Engineer: The target is an RCK C-terminal domain-containing protein from Sirenicapillariaceae, possibly just one domain of it, and the binder is a nanobody.

Target sequence: MMHREKPTAVSIRVCFKSCYCGIRLRDIVLPEECQMLGLVRGNNVIFVSENPEVKCDDVLLAVAINPMYSPELQLCLKKLKPLSVSQISK

Starting nanobody: QVQLVETGGGLVQAGGSLRLSCAASGRTSSINATAWFRQAPGTEREFVALIFWVGVTAYADSVKGRFVISRDNDKNMAYLQMNSLKSEDTAIYYCGASVRQRTGRISIRGMLDYWGQGTQVTVSS

Predicted starting complex, target first:
């Protein structure tokens, strides 16, 4: 029996119009007891250590280690917006 | 060492459903992700579905909305519920497991350290 415990996972697809750029995974501020793990882009997993810029259609991979923070984590991730002026660097 | 065994394959009519199981044994506490891939004759092995041990999932576009990956950590099992099956779903289905901690960027296929021998799914029309 495995006891890798029961954090509540949140995956959310980034679905913003146009380019969702200028925010890197490590720069996303998360609620207490939440961690960013990485993102899935196409057939690849890109972990937070790579610190990629988030793009449209990425699936963000985050976990609420304490399940009580899962709704707050979802709200936090839904509030991400693309930077309208920083499209030049990808 | 981890061993994976797929079961639940078989012949099913188009529009039907089938549930695949992936039983893990050995050092299963190190498994941090499980995925299903499939391979039809003459093609490369194709990503189907992925689940991390924390419960986060991802799906190939071709199966999204029809297939559901899940797991039972107490039994060291992963499942693939396949609904609304089509003839193009005919393939050998493999489960794979990741046991190494990873950083950087890696393909989902390359992340998987162990594979089962596969189970045949055949969808007749």
């Amino acid at each position: 029996m495995m006891h890798r415990e029961k954090p509540t996972a949140v995956s959310i697809r980034v679905c913003f119009k146009s380019c969702y750029c200028g925010i890197r995974l490590r720069d996303i501020v998360l609620p207490e007891e939440c961690q960013m793990l990485g993102l899935v882009r196409g057939n690849n997993v890109i972990f937070v250590s790579e610190n990629p810029e988030v793009k449209c259609d990425d699936v963000l991979l985050a976990v609420a280690i304490n399940p009580m923070y899962s709704p707050e984590l979802q709200l936090c991730l839904k509030k991400l917006k693309p930077l309208s002026v920083s499209q030049i660097s990808k | 060492q981890v061993q994976l065994v797929e079961t639940g394959g078989g012949l099913v009519q188009a529009g039907g459903s089938l549930r695949l199981s992936c039983a893990a044994s050995g050092r299963t506490s190190s498994i941090n992700a499980t995925a299903w891939f499939r391979q039809a004759p003459g093609t490369e092995r194709e990503f189907v579905a992925l689940i991390f041990w924390v419960g986060v999932t991802a799906y190939a576009d071709s199966v999204k909305g029809r297939f559901v990956i899940s797991r039972d950590n107490d039994k060291n099992m992963a499942y693939l519920q396949m609904n609304s099956l089509k003839s193009e779903d005919t393939a050998i289905y493999y489960c794979g497991a990741s046991v190494r901690q990873r950083t950087g960027r890696i393909s989902i296929r390359g992340m998987l350290d162990y594979w089962g021998q596969g189970t045949q799914v055949t969808v007749s029309s």

Where do they meet?

Analyst: Mostly on the target's strands. Its N43 to F47 stretch offers backbone hydrogen bonds, beside a hydrophobic surface formed by L37, V40, V45, F47, V59, L61 and V63. The nanobody's CDR3 pairs with that stretch through G104, W53's loop, CDR2, lies over the neighbouring surface, and CDR3's I106 and I108 continue the backbone pairing. Numbering runs sequentially along each chain, without an antibody scheme. All structures and binding effects here are computed rather than measured, and may be mistaken.

Engineer: What does I108F do to the nanobody?

Analyst: Predicted binding is far weaker. I108 bonds backbone to backbone with target N43 and rests against N43 and N44. With phenylalanine, the model cannot place the binder reliably. The ring may be too bulky for this end of the pairing. The starting design remains the parent.

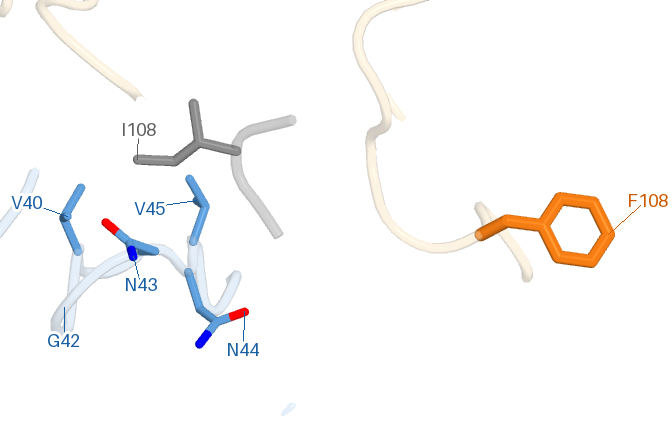
I108F laid onto the parent's pose, with the old side chain gray, the new one orange, and target V40 and G42 to V45 blue. Only one of the repeated predictions is pictured each time, with dashes for its possible hydrogen bonds; the text follows the consensus of the predictions, so the two can differ.

Engineer: And R102L, also in CDR3?

Analyst: Computed binding goes up, and this becomes the parent. Both side chains lie against target F47, but leucine plausibly suits that hydrophobic area better than a charged group does. CDR2 shifts too: F52 gains target L37 and F47, V56 trades target S11 for L37, and W53 and V54 lose their packing with target P7 and A9 respectively.

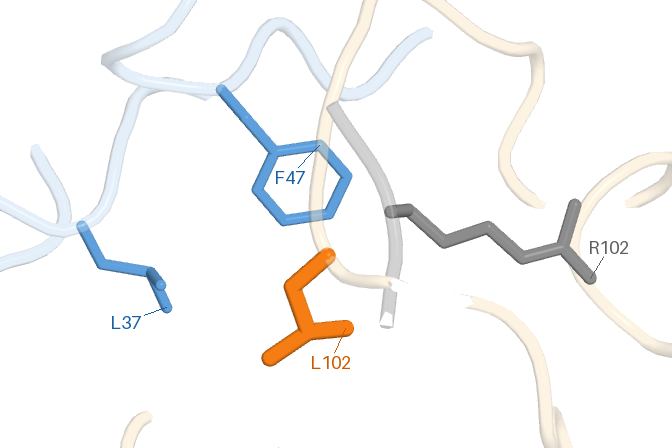
R102L beside target L37 and F47.

Engineer: What about L102Y/S107R?

Analyst: It scores far below the parent. Tyrosine still meets target F47, and R107 keeps the backbone hydrogen bond to target N44. The losses lie elsewhere: binder F52 leaves target L61, T103 loses its hydrogen bond to target S49, and M111 leaves target F47. The larger side chains may displace the loop, but this step cannot separate their effects.

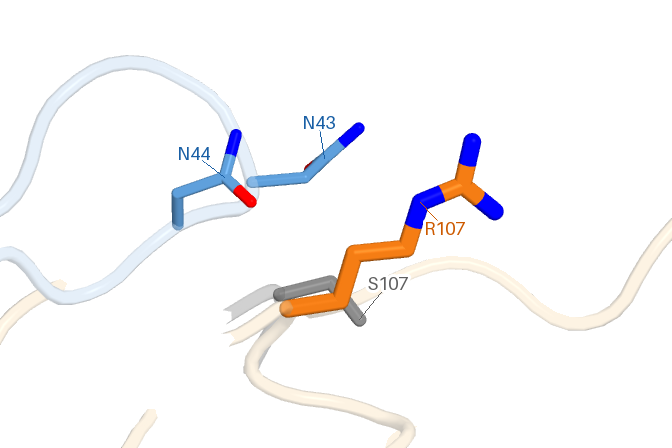
S107R beside target N43 and N44.

Engineer: How does F52M/L102Y fare?

Analyst: It is expected to be a weaker binder. F52 covers target L37, F47 and L61, whereas methionine reaches only F47, which Y102 also touches. Binder A58 gains target V40, but T103 and M111 again lose target S49 and F47. That repetition suggests the shared tyrosine disturbs its CDR3 neighbours.

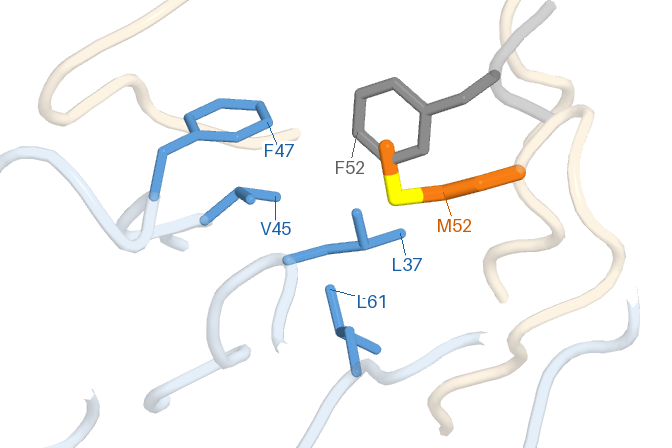
F52M among target L37, V45, F47 and L61.

Engineer: What happens with S107G/I108P?

Analyst: The nanobody is much less likely to bind, by the model. In the parent, these positions make backbone hydrogen bonds with target N44 and N43; the variant has no dependable placement. Proline lacks an amide hydrogen and glycine loosens a loop, so either could undermine the pairing.

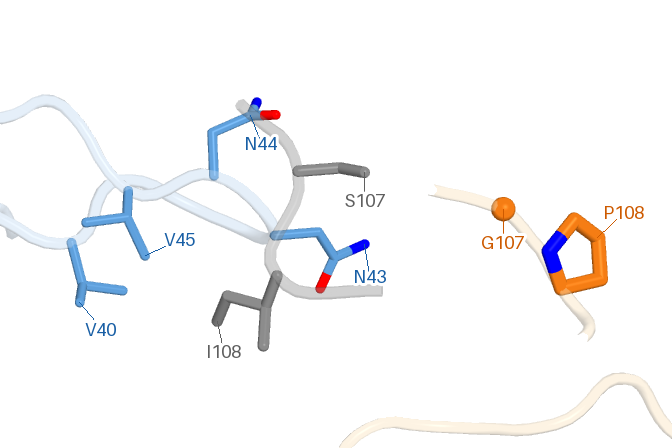
S107G/I108P laid onto the parent's pose, near target V40 and N43 to V45.

Engineer: And F52L/I106W?

Analyst: Predicted binding is stronger, and both edits join R102L in the parent. W106 keeps the backbone pairing with target V45 and adds packing against target F47. L52 only grazes target F47 and L61, where phenylalanine sat firmly, while binder A58 gains target V40. A large ring at 106 and a smaller residue at 52 may share the space well, though neither edit is tested alone.

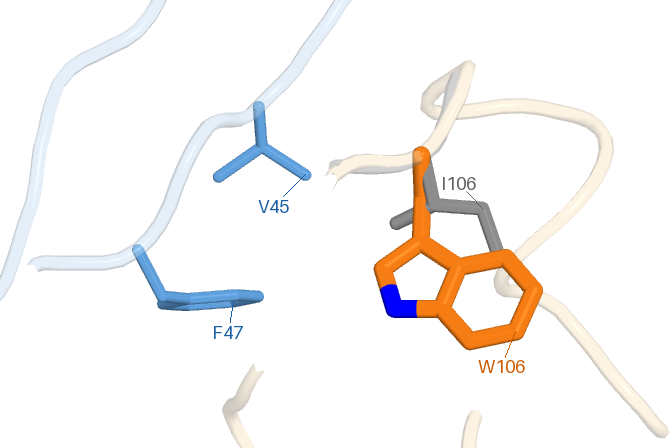
I106W beside target V45 and F47.

Engineer: What does W106D/M111R do from there?

Analyst: Computed binding drops sharply. Binder W106 and M111 both contact target V45 and F47, and without them the model finds no convincing arrangement. The likely cost is replacing hydrophobic cover with charges, which are expensive to bury against nonpolar side chains.

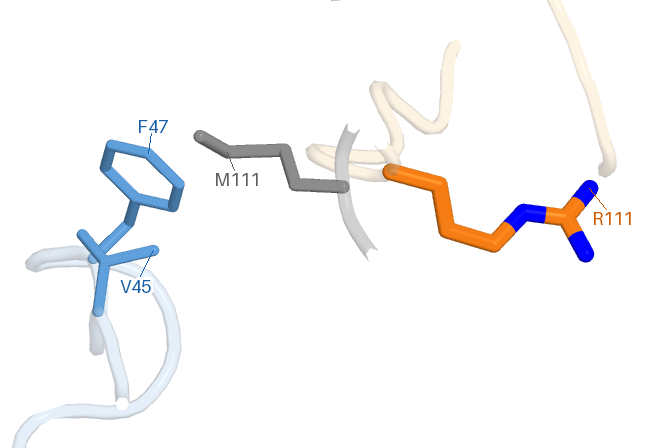
M111R laid onto the parent's pose, by target V45 and F47.

Engineer: How about L102I?

Analyst: It scores far below the parent. Isoleucine rests on target F47 just as leucine does, so the contacts do not explain the drop. Branching closer to the backbone might strain the loop, but that is a guess.

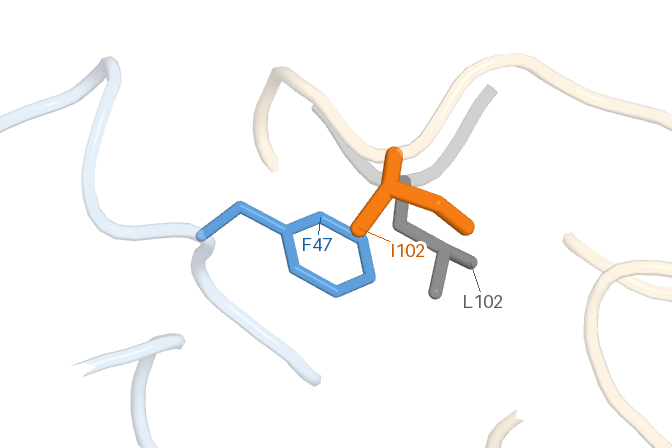
L102I beside target F47.

Engineer: What comes of R105Y/S107D?

Analyst: A much weaker binder is expected. R105 lies against target I46, close to the like charge of target R41, and S107 has a backbone hydrogen bond to target N44. Easing that repulsion sounds helpful, yet the variant cannot be placed with confidence. Arginine's flexible stem may matter, or aspartate may suit the pairing poorly.

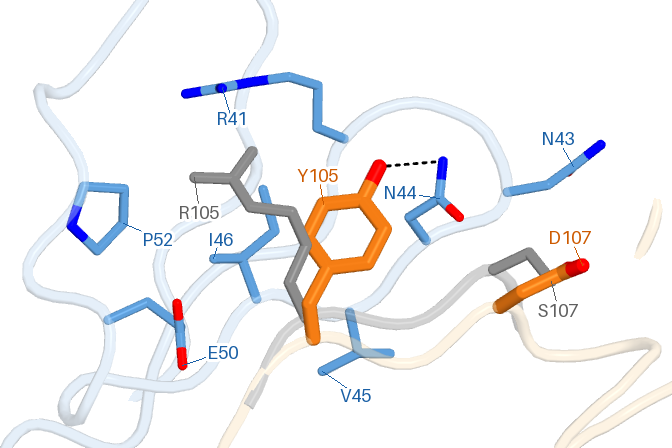
R105Y/S107D with target residues including R41, N44, I46 and E50.

Engineer: And T57K/I108Y?

Analyst: Predicted binding is far weaker. The parent's T57 makes a backbone hydrogen bond to target S11, and I108 fits against target N43, N44 and V45. No trustworthy pose emerges for the variant. Tyrosine recalls the earlier phenylalanine at 108, although the lysine could contribute too.

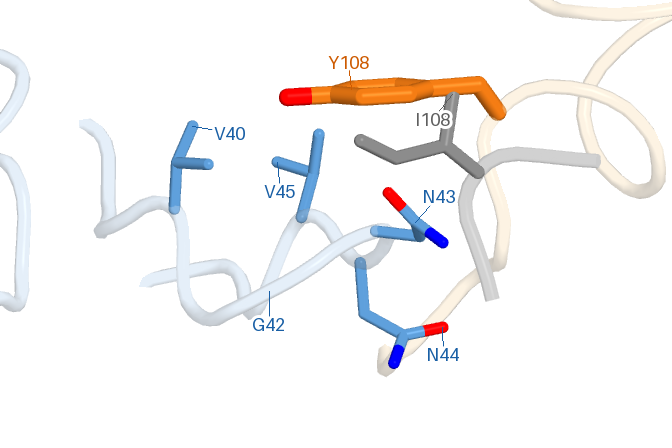
I108Y near target V40 and G42 to V45.

Engineer: What about L52M/I108R?

Analyst: By the model, it is far less likely to bind. L52 has only a light hold on target F47 and L61, so losing the close fit of I108 seems the likelier cause. That remains uncertain, since the edits come together and the new contacts cannot be read reliably.

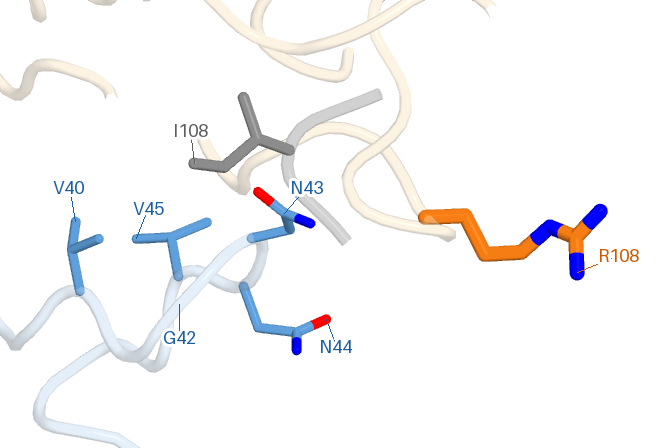
I108R laid onto the parent's pose, near target V40 and G42 to V45.

Engineer: What if L102R restores the starting residue?

Analyst: Computed binding goes down steeply. Leucine's contact with target F47 gives way to an unresolved pose. This agrees with the earlier preference for leucine, and since the starting design does settle on the target with arginine, the surroundings made by binder L52 and W106 may tolerate it less.

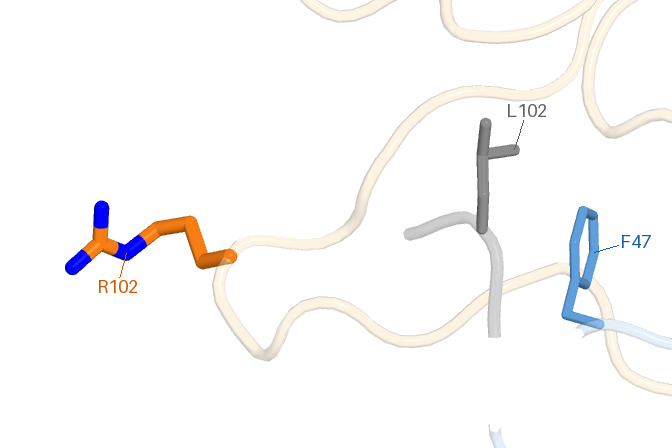
L102R laid onto the parent's pose, by target F47.

Engineer: How does V54I/L102N do?

Analyst: It scores far below the parent. V54 only brushes target A9 and L37, L102 sits on target F47, and the variant has no clear placement. A polar amide is probably a poor substitute for leucine against that ring, though added bulk at 54 cannot be ruled out.

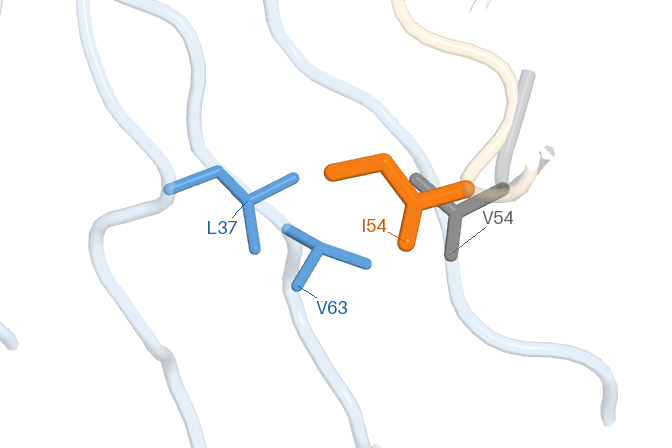
V54I laid onto the parent's pose, near target L37 and V63.

Engineer: And L102Y/S107H?

Analyst: Predicted binding is much weaker. Y102 stays on target F47, but H107 loses the backbone hydrogen bond to target N44 and merely skims N43 and N44. Binder M111 comes off target V45 and F47, and framework D61 loses its salt bridge with target R13. Every variant with Y102 separates M111 from target F47, which casts suspicion on the tyrosine.

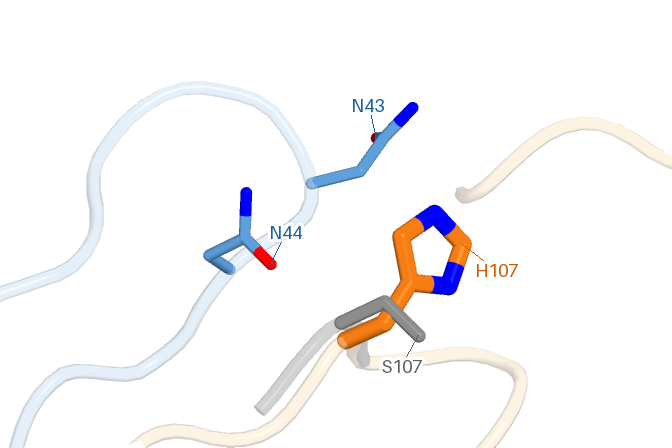
S107H beside target N43 and N44.

Engineer: What does L50I/I108M give?

Analyst: It is expected to be a weaker binder. Position 50 loses its faint contact with target V40. M108 keeps the backbone bond to target N43 and packs against V40, N43 and V45, though no longer N44. A flexible hydrophobic chain seems better tolerated here than a ring, but either edit could account for the decline.

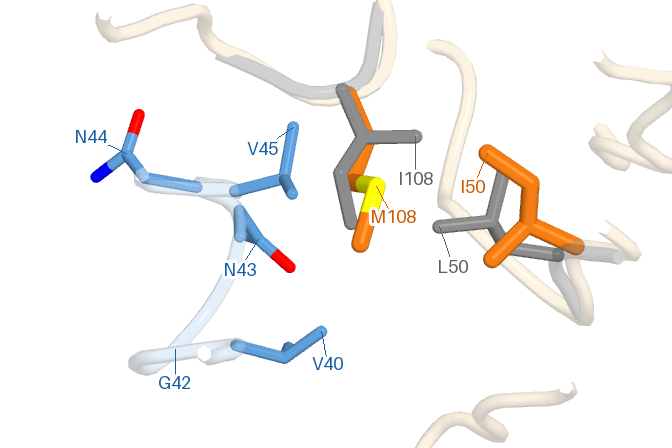
L50I/I108M near target V40 and G42 to V45.

Engineer: What about V56A/T57N, in CDR2?

Analyst: Computed binding goes up, and both edits pass into the parent. A56 retains target L61 while giving up target A9, and N57 preserves the backbone hydrogen bond to target S11. Next door, binder A58 gains target V59. Removing side chains that branch near the backbone may let this segment settle closer, though the credit belongs to the pair.

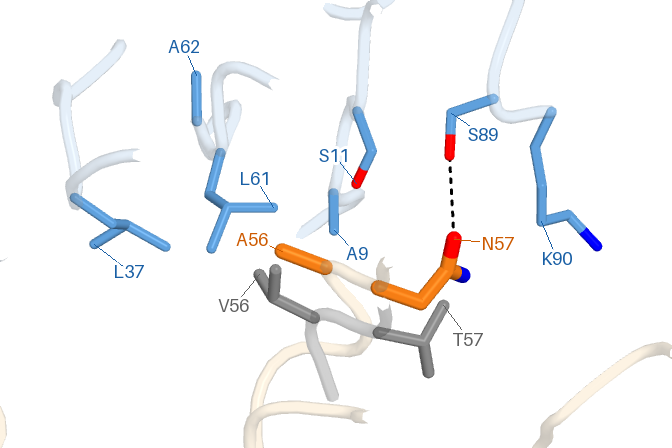
V56A/T57N with target residues including A9, S11, L37 and L61.

Engineer: And G104N?

Analyst: The model makes it far less likely to bind. G104 pairs with the backbone of target F47 and also hydrogen bonds to target S49; with asparagine, no pose is convincing. Glycine probably permits a close approach or a backbone shape that a side chain obstructs.

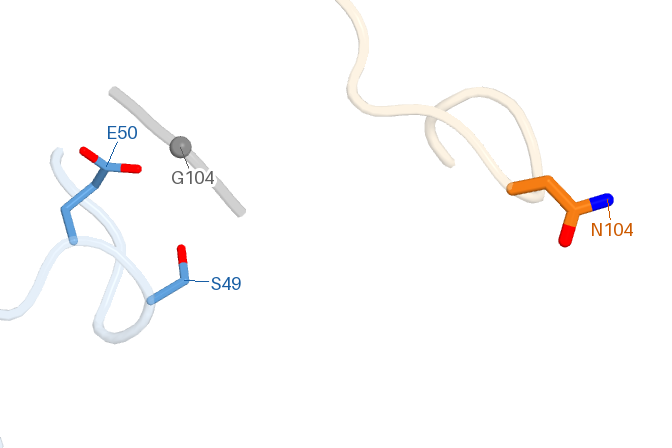
G104N laid onto the parent's pose, near target S49 and E50.

Engineer: What does S107R do by itself?

Analyst: Predicted binding is essentially unchanged, and the parent keeps serine. Either residue only grazes target N43 and N44, so the side chain presumably has room. This points toward tyrosine as the trouble in L102Y/S107R, although that step has a different parent.

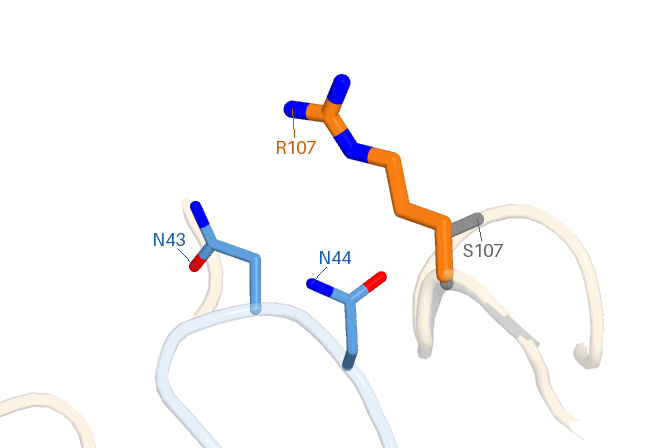
S107R next to target N43 and N44.

Engineer: Which design comes out best overall?

Analyst: The one carrying F52L/V56A/T57N/R102L/I106W. It scores far above the start, and its interface is modelled with confidence.

Final nanobody: QVQLVETGGGLVQAGGSLRLSCAASGRTSSINATAWFRQAPGTEREFVALILWVGANAYADSVKGRFVISRDNDKNMAYLQMNSLKSEDTAIYYCGASVRQLTGRWSIRGMLDYWGQGTQVTVSS

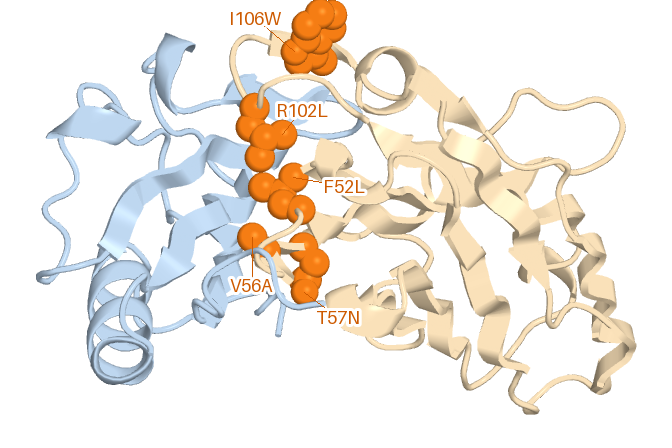
The whole final complex, with the target pale blue, the binder pale orange and the side chains that differ from the start as orange spheres.

Engineer: So what does this target want from a binder?

Analyst: The predictions favor a CDR3 whose G104, W106 and I108 pair with the backbone of target F47, V45 and N43. They also favor hydrophobic cover around target F47, supplied by leucine at binder position 102, tryptophan at 106 and methionine at 111. Single edits give the clearest support to leucine at 102, glycine at 104 and isoleucine at 108; the case for 106 and 111 rests on paired edits.

In CDR2 they favor modest side chains: L52 on target L37, A56 on target L61, and A58 on target V40 and V59, with N57 making a backbone hydrogen bond to target S11. Around that core, binder D61 forms a salt bridge with target R13, and CDR1 makes backbone hydrogen bonds to target R4.

They disfavor phenylalanine at 108, asparagine at 104, and arginine or even isoleucine at 102. Paired edits also warn against tyrosine or asparagine at 102, charges at 106 and 111, and proline, tyrosine or arginine at 108. Position 107 accepts arginine in the final design, with no predicted gain.